Q: The target is the bacterial UPF0102 protein DFR74_101721.

Target sequence: MGDARRVADKQALGAYGEELAARYLVAAGMEIVARNWRCRYGELDLIARTSDTTAFVEVKTRTGFGFGTPAEAVTFAKQQRIRRLALLWLAEQDGPWRRIRFDVVSVLIIRGRQPEVRHLEAVF

Starting nanobody sequence: QLQLVESGGGLVQAGGSLRLSCTASGSTVKMGWFRQGPGKEREFVAVITLSGTSKYYADSVKGRFTISRDNAKNTLYLQMNSLKSEDTAVYYCAARDYLNIAIEVWGKGTRVTVSS

A model of the two together, with the target as the first chain:
Amino acid sequence: MGDARRVADKQALGAYGEELAARYLVAAGMEIVARNWRCRYGELDLIARTSDTTAFVEVKTRTGFGFGTPAEAVTFAKQQRIRRLALLWLAEQDGPWRRIRFDVVSVLIIRGRQPEVRHLEAVF
Amino acid sequence: QLQLVESGGGLVQAGGSLRLSCTASGSTVKMGWFRQGPGKEREFVAVITLSGTSKYYADSVKGRFTISRDNAKNTLYLQMNSLKSEDTAVYYCAARDYLNIAIEVWGKGTRVTVSS
């Protein structure tokens, strides 16, 4: 019961964080091209673009007052996985040449407060 | 480290044709051609996917230029027909680094001069 509920709560929180991140990026003038794009090797959280740039966005959702290390940190292994998945996505895409970058959106959700969204461009 | 070497530039009369080549030293995904004319900023010309099934051209060259690639030779081509004086530029080959597609790799360029 407790472990299953905690997993479900974390998944729901992650989905909410991704929605907030997507709204933030749209408000910043980007188009959301894909959400949770999946292949057999994994998934990419958000893919957003402008006329000249495609951004592969990792969404990091946190809660509570127990903040510690910076939320933007993505392990080297995770960075390599994201780059590989982005390569696979890009191979399927038509259209003009766009710059590519890898971003993090950090979403802090604390009960009783408005969510805080930070967009860190080109972090890896 | 991925390296790109262009060739095939030269002098050609308006209405003529020229074929550019670009050899890559390693694996690539999308590859493209850009150009920079005298006093102008570098501009997009054409791009081709790894499979070669999808190609995209700038409006200024559509119908006159054809991009292609030969993956067995790691070579990108640009066939330029019906050349105009406005096509005079240094032509650059571009590719993405296979391990990090955010890194763009550029050749040193090959000069094309179209005389009237």
């Amino acid at each position: 019961m407790g472990d299953a509920r905690r997993v479900a709560d974390k998944q729901a929180l992650g989905a909410y964080g991704e929605e907030l991140a997507a709204r933030y990026l749209v408000a910043a003038g980007m188009e959301i091209v894909a959400r949770n794009w999946r292949c057999r090797y994994g998934e990419l959280d958000l893919i957003a673009r402008t006329s000249d740039t495609t951004a592969f966005v990792e969404v990091k959702t946190r809660t509570g007052f127990g903040f510690g290390t910076p939320a933007e940190a993505v392990t080297f292994a995770k960075q390599q996985r994201i780059r590989r998945l982005a390569l696979l996505w890009l191979a399927e895409q038509d259209g003009p040449w766009r710059r590519i970058r890898f971003d993090v959106v950090s979403v802090l959700i604390i009960r009783g407060r408005q969510p805080e969204v930070r967009h860190l461009e080109a972090v890896f | 480290q991925l390296q790109l070497v262009e060739s095939g530039g030269g002098l050609v009369q308006a209405g003529g044709s020229l074929r550019l080549s670009c050899t890559a030293s390693g694996s690539t995904v999308k590859m493209g051609w850009f150009r920079q004319g005298p006093g102008k900023e570098r501009e997009f010309v054409a791009v081709i996917t790894l499979s070669g099934t999808s190609k995209y051209y700038a409006d200024s060259v559509k119908g006159r230029f054809t991009i292609s690639r030969d993956n067995a030779k790691n070579t990108l081509y640009l066939q330029m027909n019906s050349l105009k004086s406005e096509d005079t530029a240094v032509y650059y080959c571009a590719a993405r680094d296979y391990l990090n597609i955010a890194i763009e790799v550029w050749g040193k360029g090959t000069r094309v001069t179209v005389s009237s």

A: The structures and binding effects described here may be plausible, but all are computed, not measured.

Q: What does A to T at binder position 102 do?

A: It is expected to reduce affinity. Threonine touches target I100 and F102 as alanine does, but binder K30 loses target L90 and its hydrogen bond to the Q93 backbone, while binder N100 loses target R83. The branched side chain may nudge the binder out of position.

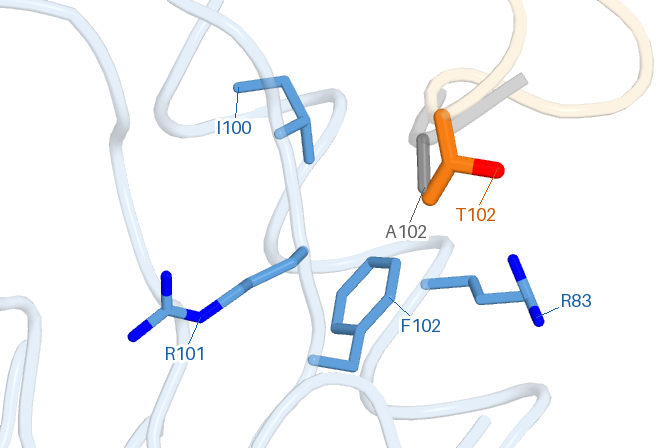
A to T at position 102, with the old side chain gray, the new one orange, and target R83, I100, R101 and F102 blue. Dashes in these pictures mark polar contacts in a single prediction; the text goes by what most predictions agree on, which may be fewer bonds.

Q: How about V to F at position 29?

A: This mutant is less likely to bind, by the model. Valine touches only target L87, whereas the ring also reaches L90 and A91 on that helix. However, binder K30 loses target L90 and binder N100 loses target R83, so the added bulk seems to displace existing contacts.

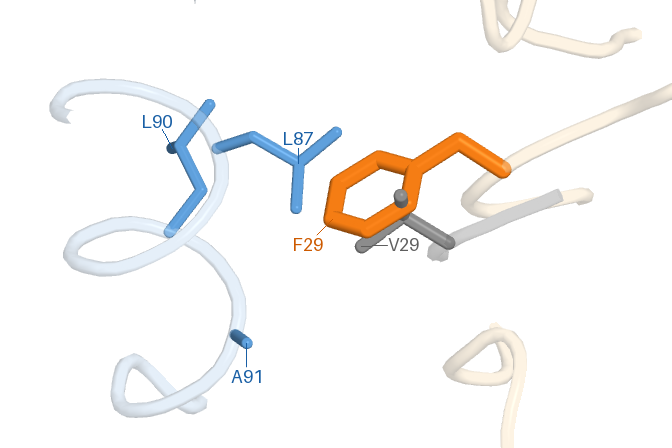
V to F at position 29, beside target L87, L90 and A91.

Q: And V to Y at position 47?

A: The change is predicted to destabilize the complex severely. Valine rests against target W97, and with tyrosine the binder cannot be placed reliably. A large ring may crowd the space around the tryptophan.

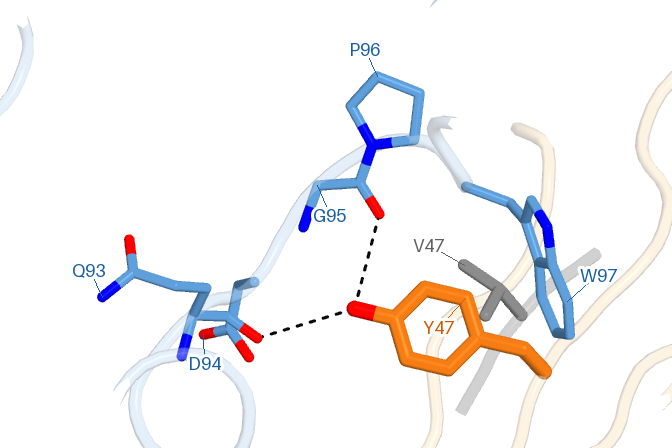
V to Y at position 47, with the target loop from Q93 to W97.

Q: What follows from N to D at position 100 of the binder?

A: Binding becomes far less likely, by the model. Asparagine lies against target R83, so an acid might seem a natural partner, yet no dependable bound arrangement emerges. The contacts do not explain why.

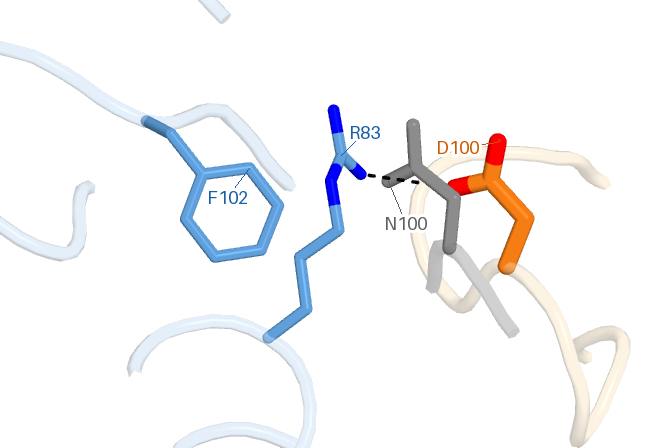
N to D at binder position 100, near target R83 and F102.

Q: What about Y to N at position 98 together with E to D at position 104?

A: The pair is expected to reduce affinity sharply. In the baseline, binder Y98 touches target L87, and binder E104 lies against target W97 and hydrogen-bonds to it. The mutant has no trustworthy placement. Both shorter side chains may fall short of their partners, but their effects cannot be separated.

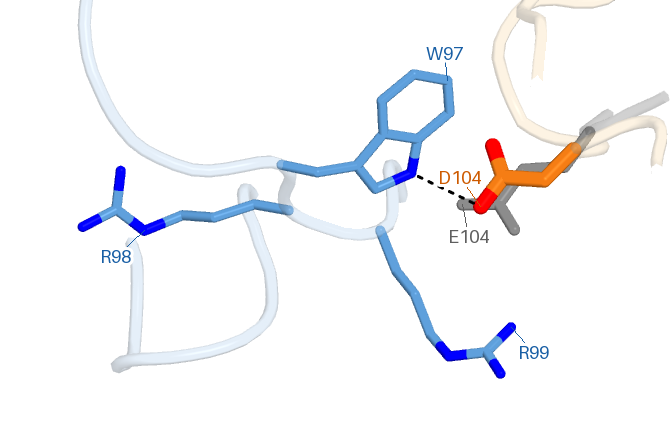
E to D at position 104, with target W97, R98 and R99.

Q: How does A to L at position 102 fare?

A: Leucine is predicted to destabilize the complex. It keeps alanine's contacts with target I100 and F102, but binder K30 trades target L90 and the Q93 hydrogen bond for target W97, which binder R96 no longer touches. As with threonine, extra volume appears to disturb other positions.

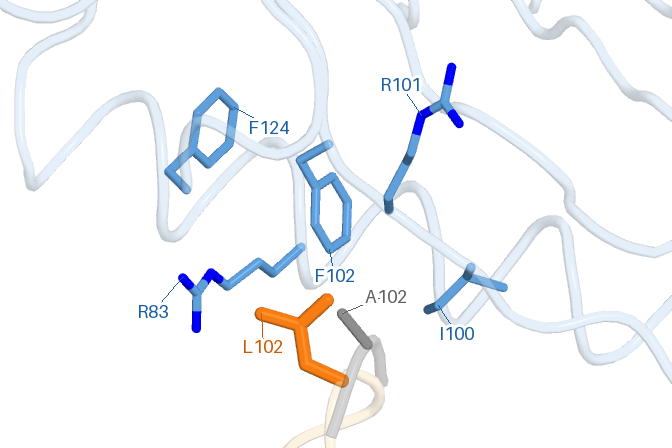
A to L at binder position 102, among target R83, I100, R101, F102 and F124.

Q: What happens with R to L at position 96?

A: The model makes this mutant much less likely to bind. Arginine lies along target W97 and I100 and hydrogen-bonds to the R98 backbone. Leucine's side chain is shorter and cannot donate that bond, which may be why no convincing complex appears.

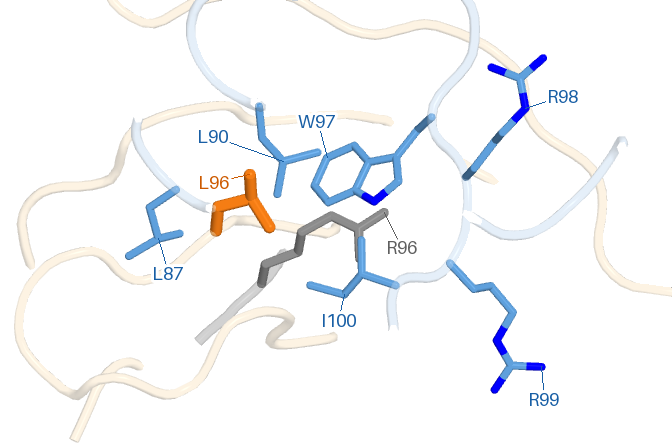
R to L at position 96, with target L87, L90 and W97 through I100.

Q: And L to I at position 99?

A: A large reduction in affinity is expected. Either residue only grazes target R83, though binder I101 loses its contact with target L90. Branching nearer the backbone might reshape the binder loop, but the contacts hardly account for so large an effect.

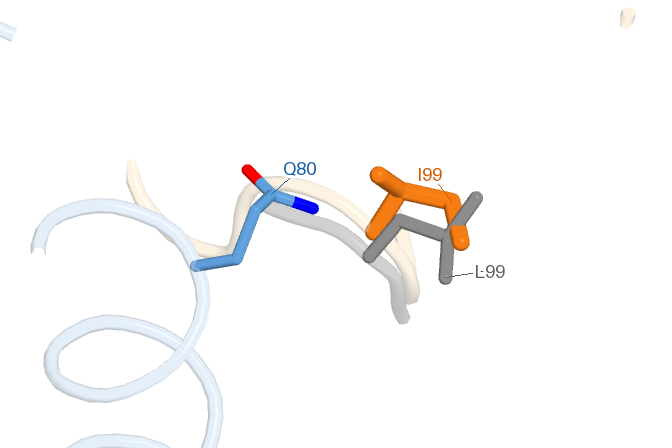
L to I at position 99, shown with target Q80.

Q: What does M to I at position 31 give?

A: It gives a design less likely to bind, by the model. Both side chains make only marginal contact with target W97, so the interface offers no clear reason.

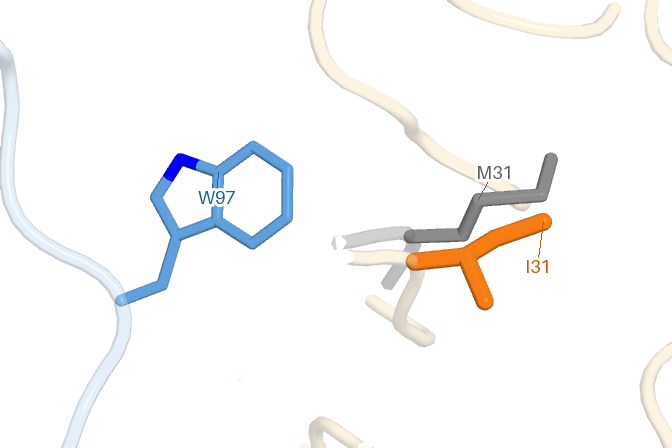
M to I at position 31, near target W97.

Q: How about I to V at position 101 with A to I at position 102?

A: Together they are predicted to destabilize the complex greatly. Binder I101 normally nestles among target A86, L87, L90, I100 and F102, with binder A102 sharing the last two. The mutant cannot be positioned with confidence. Trimming one side chain and enlarging its neighbor may spoil a close hydrophobic fit, though neither change is isolated.

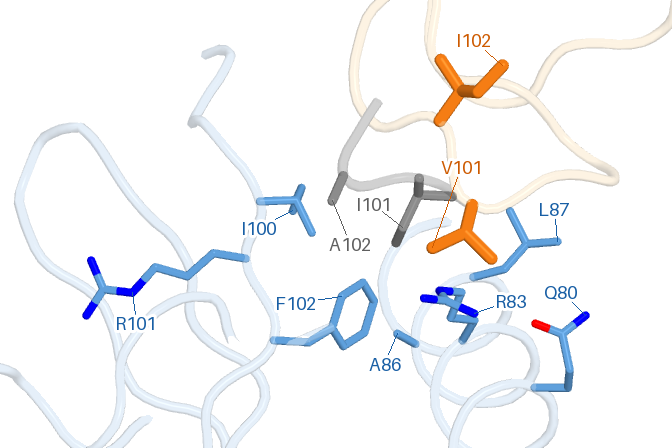
I to V at position 101 and A to I at position 102, overlaid on the baseline pose, with target R83, A86, L87, I100 and F102.

Q: What comes of S to I at position 54?

A: This change is expected to enhance affinity, and the mutant becomes the baseline. Serine hydrogen-bonds to target D94, while isoleucine gives up that bond and lies against both E92 and D94. Even acidic residues have carbon atoms to pack against, and covering them may be worth more than a hydrogen bond that competes with water.

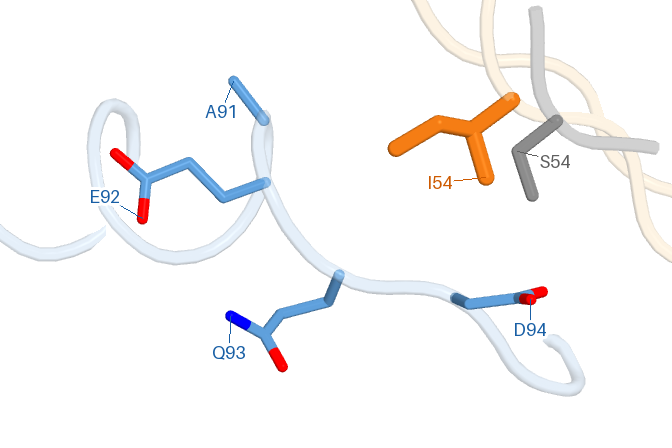
S to I at position 54, beside target A91, E92, Q93 and D94.

Q: With binder I54 in place, what does V to Y at position 47 do?

A: It makes binding far less likely, by the model. Tyrosine keeps valine's contact with target W97, adds G95 and P96, and hydrogen-bonds to the G95 backbone. Meanwhile binder K30 gains target W97 but loses L90 and the Q93 hydrogen bond, and binder F44 loses target P96. The ring's local gains seem to come at the expense of the wider fit.

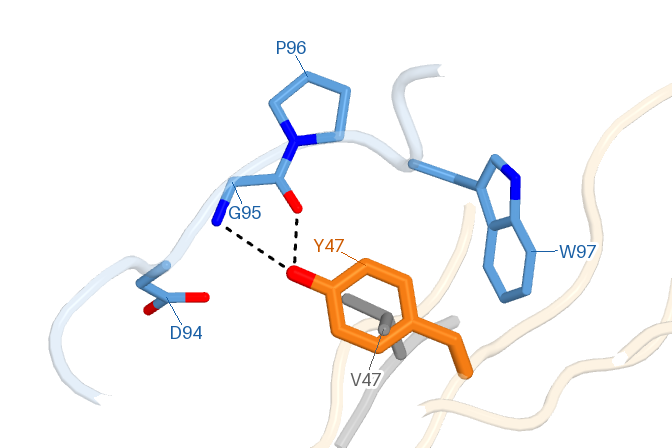
V to Y at position 47, with target D94, G95, P96 and W97.

Q: What about V to A at position 29 plus T to S at position 49?

A: The combination is predicted to stabilize the complex, so both changes join the baseline. Position 29 now only brushes target L87, and position 49 goes from skimming target A91 and Q93 to skimming A91 alone. Elsewhere, binder K30 gains target W97 and binder I101 gains target F56. Smaller side chains may let the binder settle closer, but neither change can be credited alone.

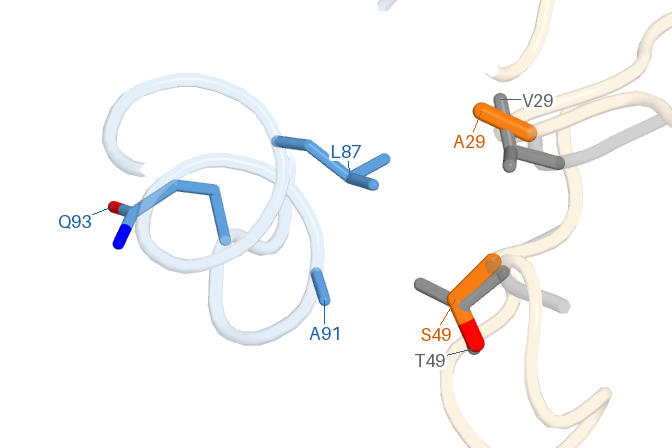
V to A at position 29 and T to S at position 49, with target L87, A91 and Q93.

Q: How does Y to N at position 56 compare?

A: It is expected to reduce affinity substantially. Tyrosine covers target G95 and P96, whereas asparagine reaches only G95, and binder F44 also loses target W97. Aromatic rings often stack well on proline, and a small amide probably cannot replace that surface.

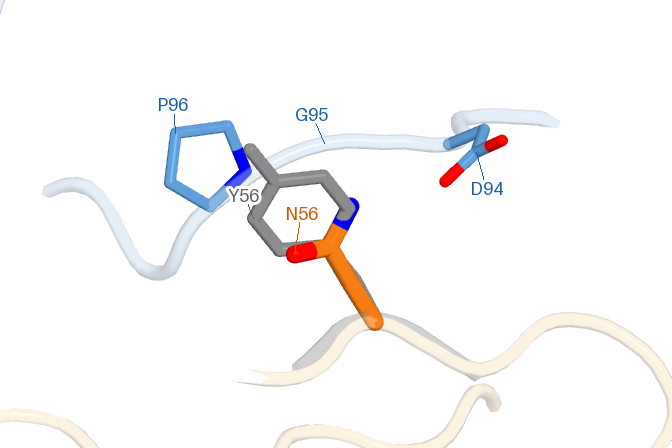
Y to N at position 56, beside target D94, G95 and P96.

Q: And G to N at position 32?

A: Strong destabilization is predicted, with no reliable bound structure. Glycine sits just within reach of target W97, so its lack of a side chain may be what leaves room for the tryptophan.

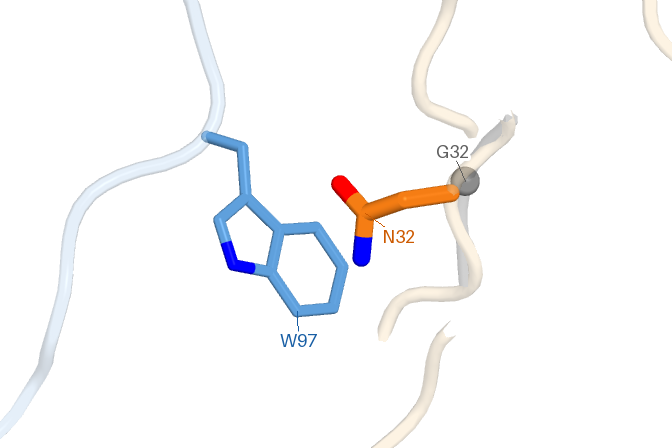
G to N at position 32, overlaid on the baseline pose, with target W97.

Q: What is the effect of A to Y at position 102?

A: By the model, the mutant is much less likely to bind. Alanine fits against target I100 and F102, while tyrosine yields no credible placement. Taken with threonine and leucine, this suggests there is little room to spare.

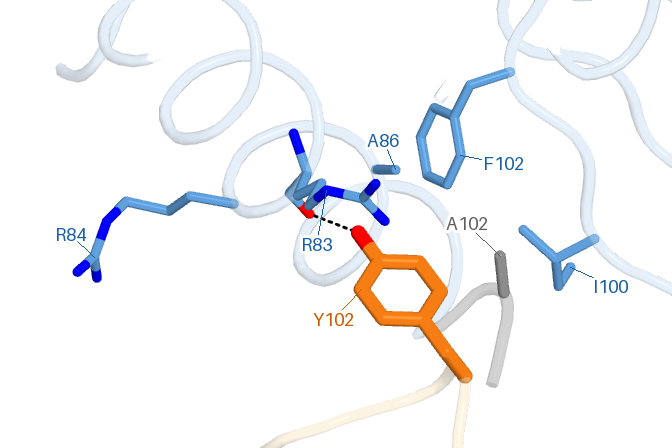
A to Y at binder position 102, among target R83, R84, A86, I100 and F102.

Q: What happens with R to K at position 96?

A: Lysine is expected to enhance affinity and is carried into the baseline. It retains arginine's contacts with target W97 and I100 and the hydrogen bond to the R98 backbone, and it adds target L90. Binder V47 also gains target P96. The slimmer tip may fit this largely hydrophobic site more easily while still donating the bond.

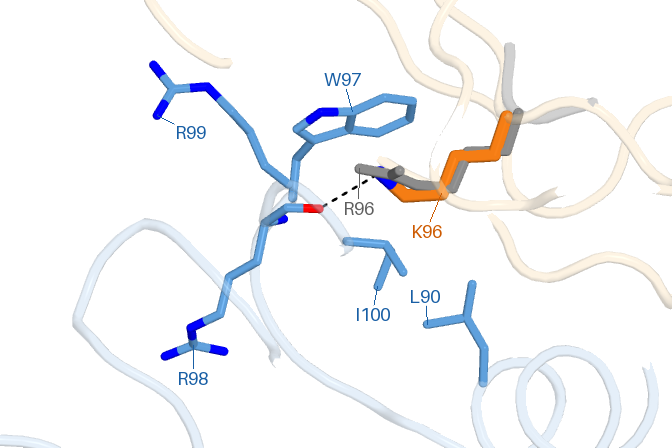
R to K at position 96, with target L90, W97, R98, R99 and I100.

Q: And K to E at position 96?

A: Glutamate is predicted to destabilize the complex severely. Lysine touches target L90, W97 and I100 and bonds to the R98 backbone, but this mutant has no well-defined binding mode. A carboxylate cannot donate a hydrogen bond to a backbone carbonyl. Along with leucine, it points to a need for a long, positively charged donor.

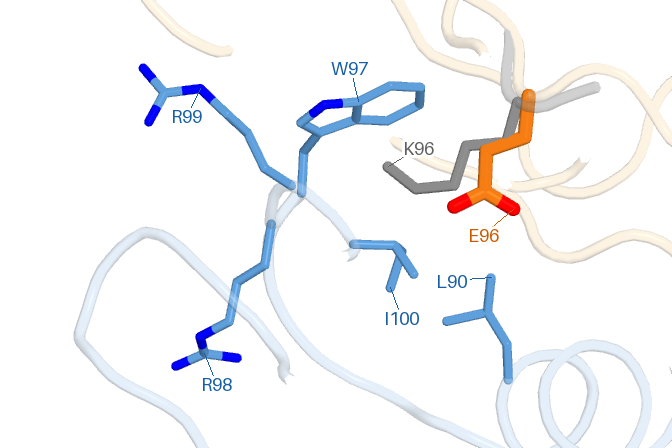
K to E at position 96, overlaid on the baseline pose, with target L90 and W97 through I100.

Q: How about A to Y at position 29 with Y to M at position 56?

A: That mutant is far less likely to bind, by the model. Where alanine just brushes target L87, tyrosine presses on L87 and L90, and methionine at 56 keeps target G95 and P96. Yet binder K30 loses target L90 and the Q93 hydrogen bond, and binder F44 loses target P96. A ring at 29 may displace binder K30, as phenylalanine seems to, but the methionine could also contribute.

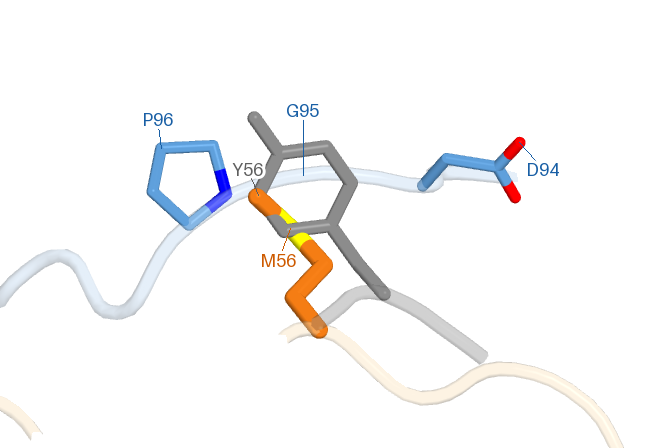
Y to M at position 56, beside target D94, G95 and P96.

Q: Which design ranks highest overall?

A: The one combining V to A at position 29, T to S at position 49, S to I at position 54 and R to K at position 96. By the model, it is far more likely to bind than the starting nanobody, and its interface is predicted with confidence.

Its sequence: QLQLVESGGGLVQAGGSLRLSCTASGSTAKMGWFRQGPGKEREFVAVISLSGTIKYYADSVKGRFTISRDNAKNTLYLQMNSLKSEDTAVYYCAAKDYLNIAIEVWGKGTRVTVSS

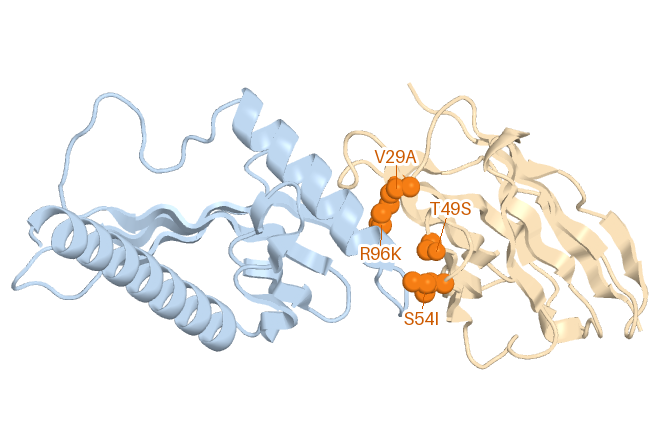
The whole final complex, with the target pale blue, the binder pale orange, and side chains that differ from the start as orange spheres.

Q: What does this target want from a binder?

A: The predictions favor a close fit in two areas. One is the target loop around W97. Binder F34, F44, V47 and A94 give the tryptophan a hydrophobic surround, binder E104 hydrogen-bonds to it, and glycine at binder position 32 seems to leave it room. An aromatic ring at binder position 56 suits target G95 and P96, and isoleucine at binder position 54 is preferred over serine against target E92 through D94.

The other is the hydrophobic patch where the target's helix meets its strands. Binder I101 spans target F56, A86, L87, L90, I100 and F102, with a small alanine favored next to it at binder position 102. Binder Y98 and N100 rest on target L87 and R83, respectively. Binder K30 and K96 link the two areas, each touching target L90 and hydrogen-bonding to the loop's backbone.

The predictions also favor small residues at binder positions 29 and 49, taken as a pair. They argue against rings at 29 and 47, added bulk at 32 and 102, and losing the donor at 96. Even conservative replacements of binder M31, L99 and N100 are disfavored, as are larger side chains that gain contacts of their own while dislodging those of their neighbors.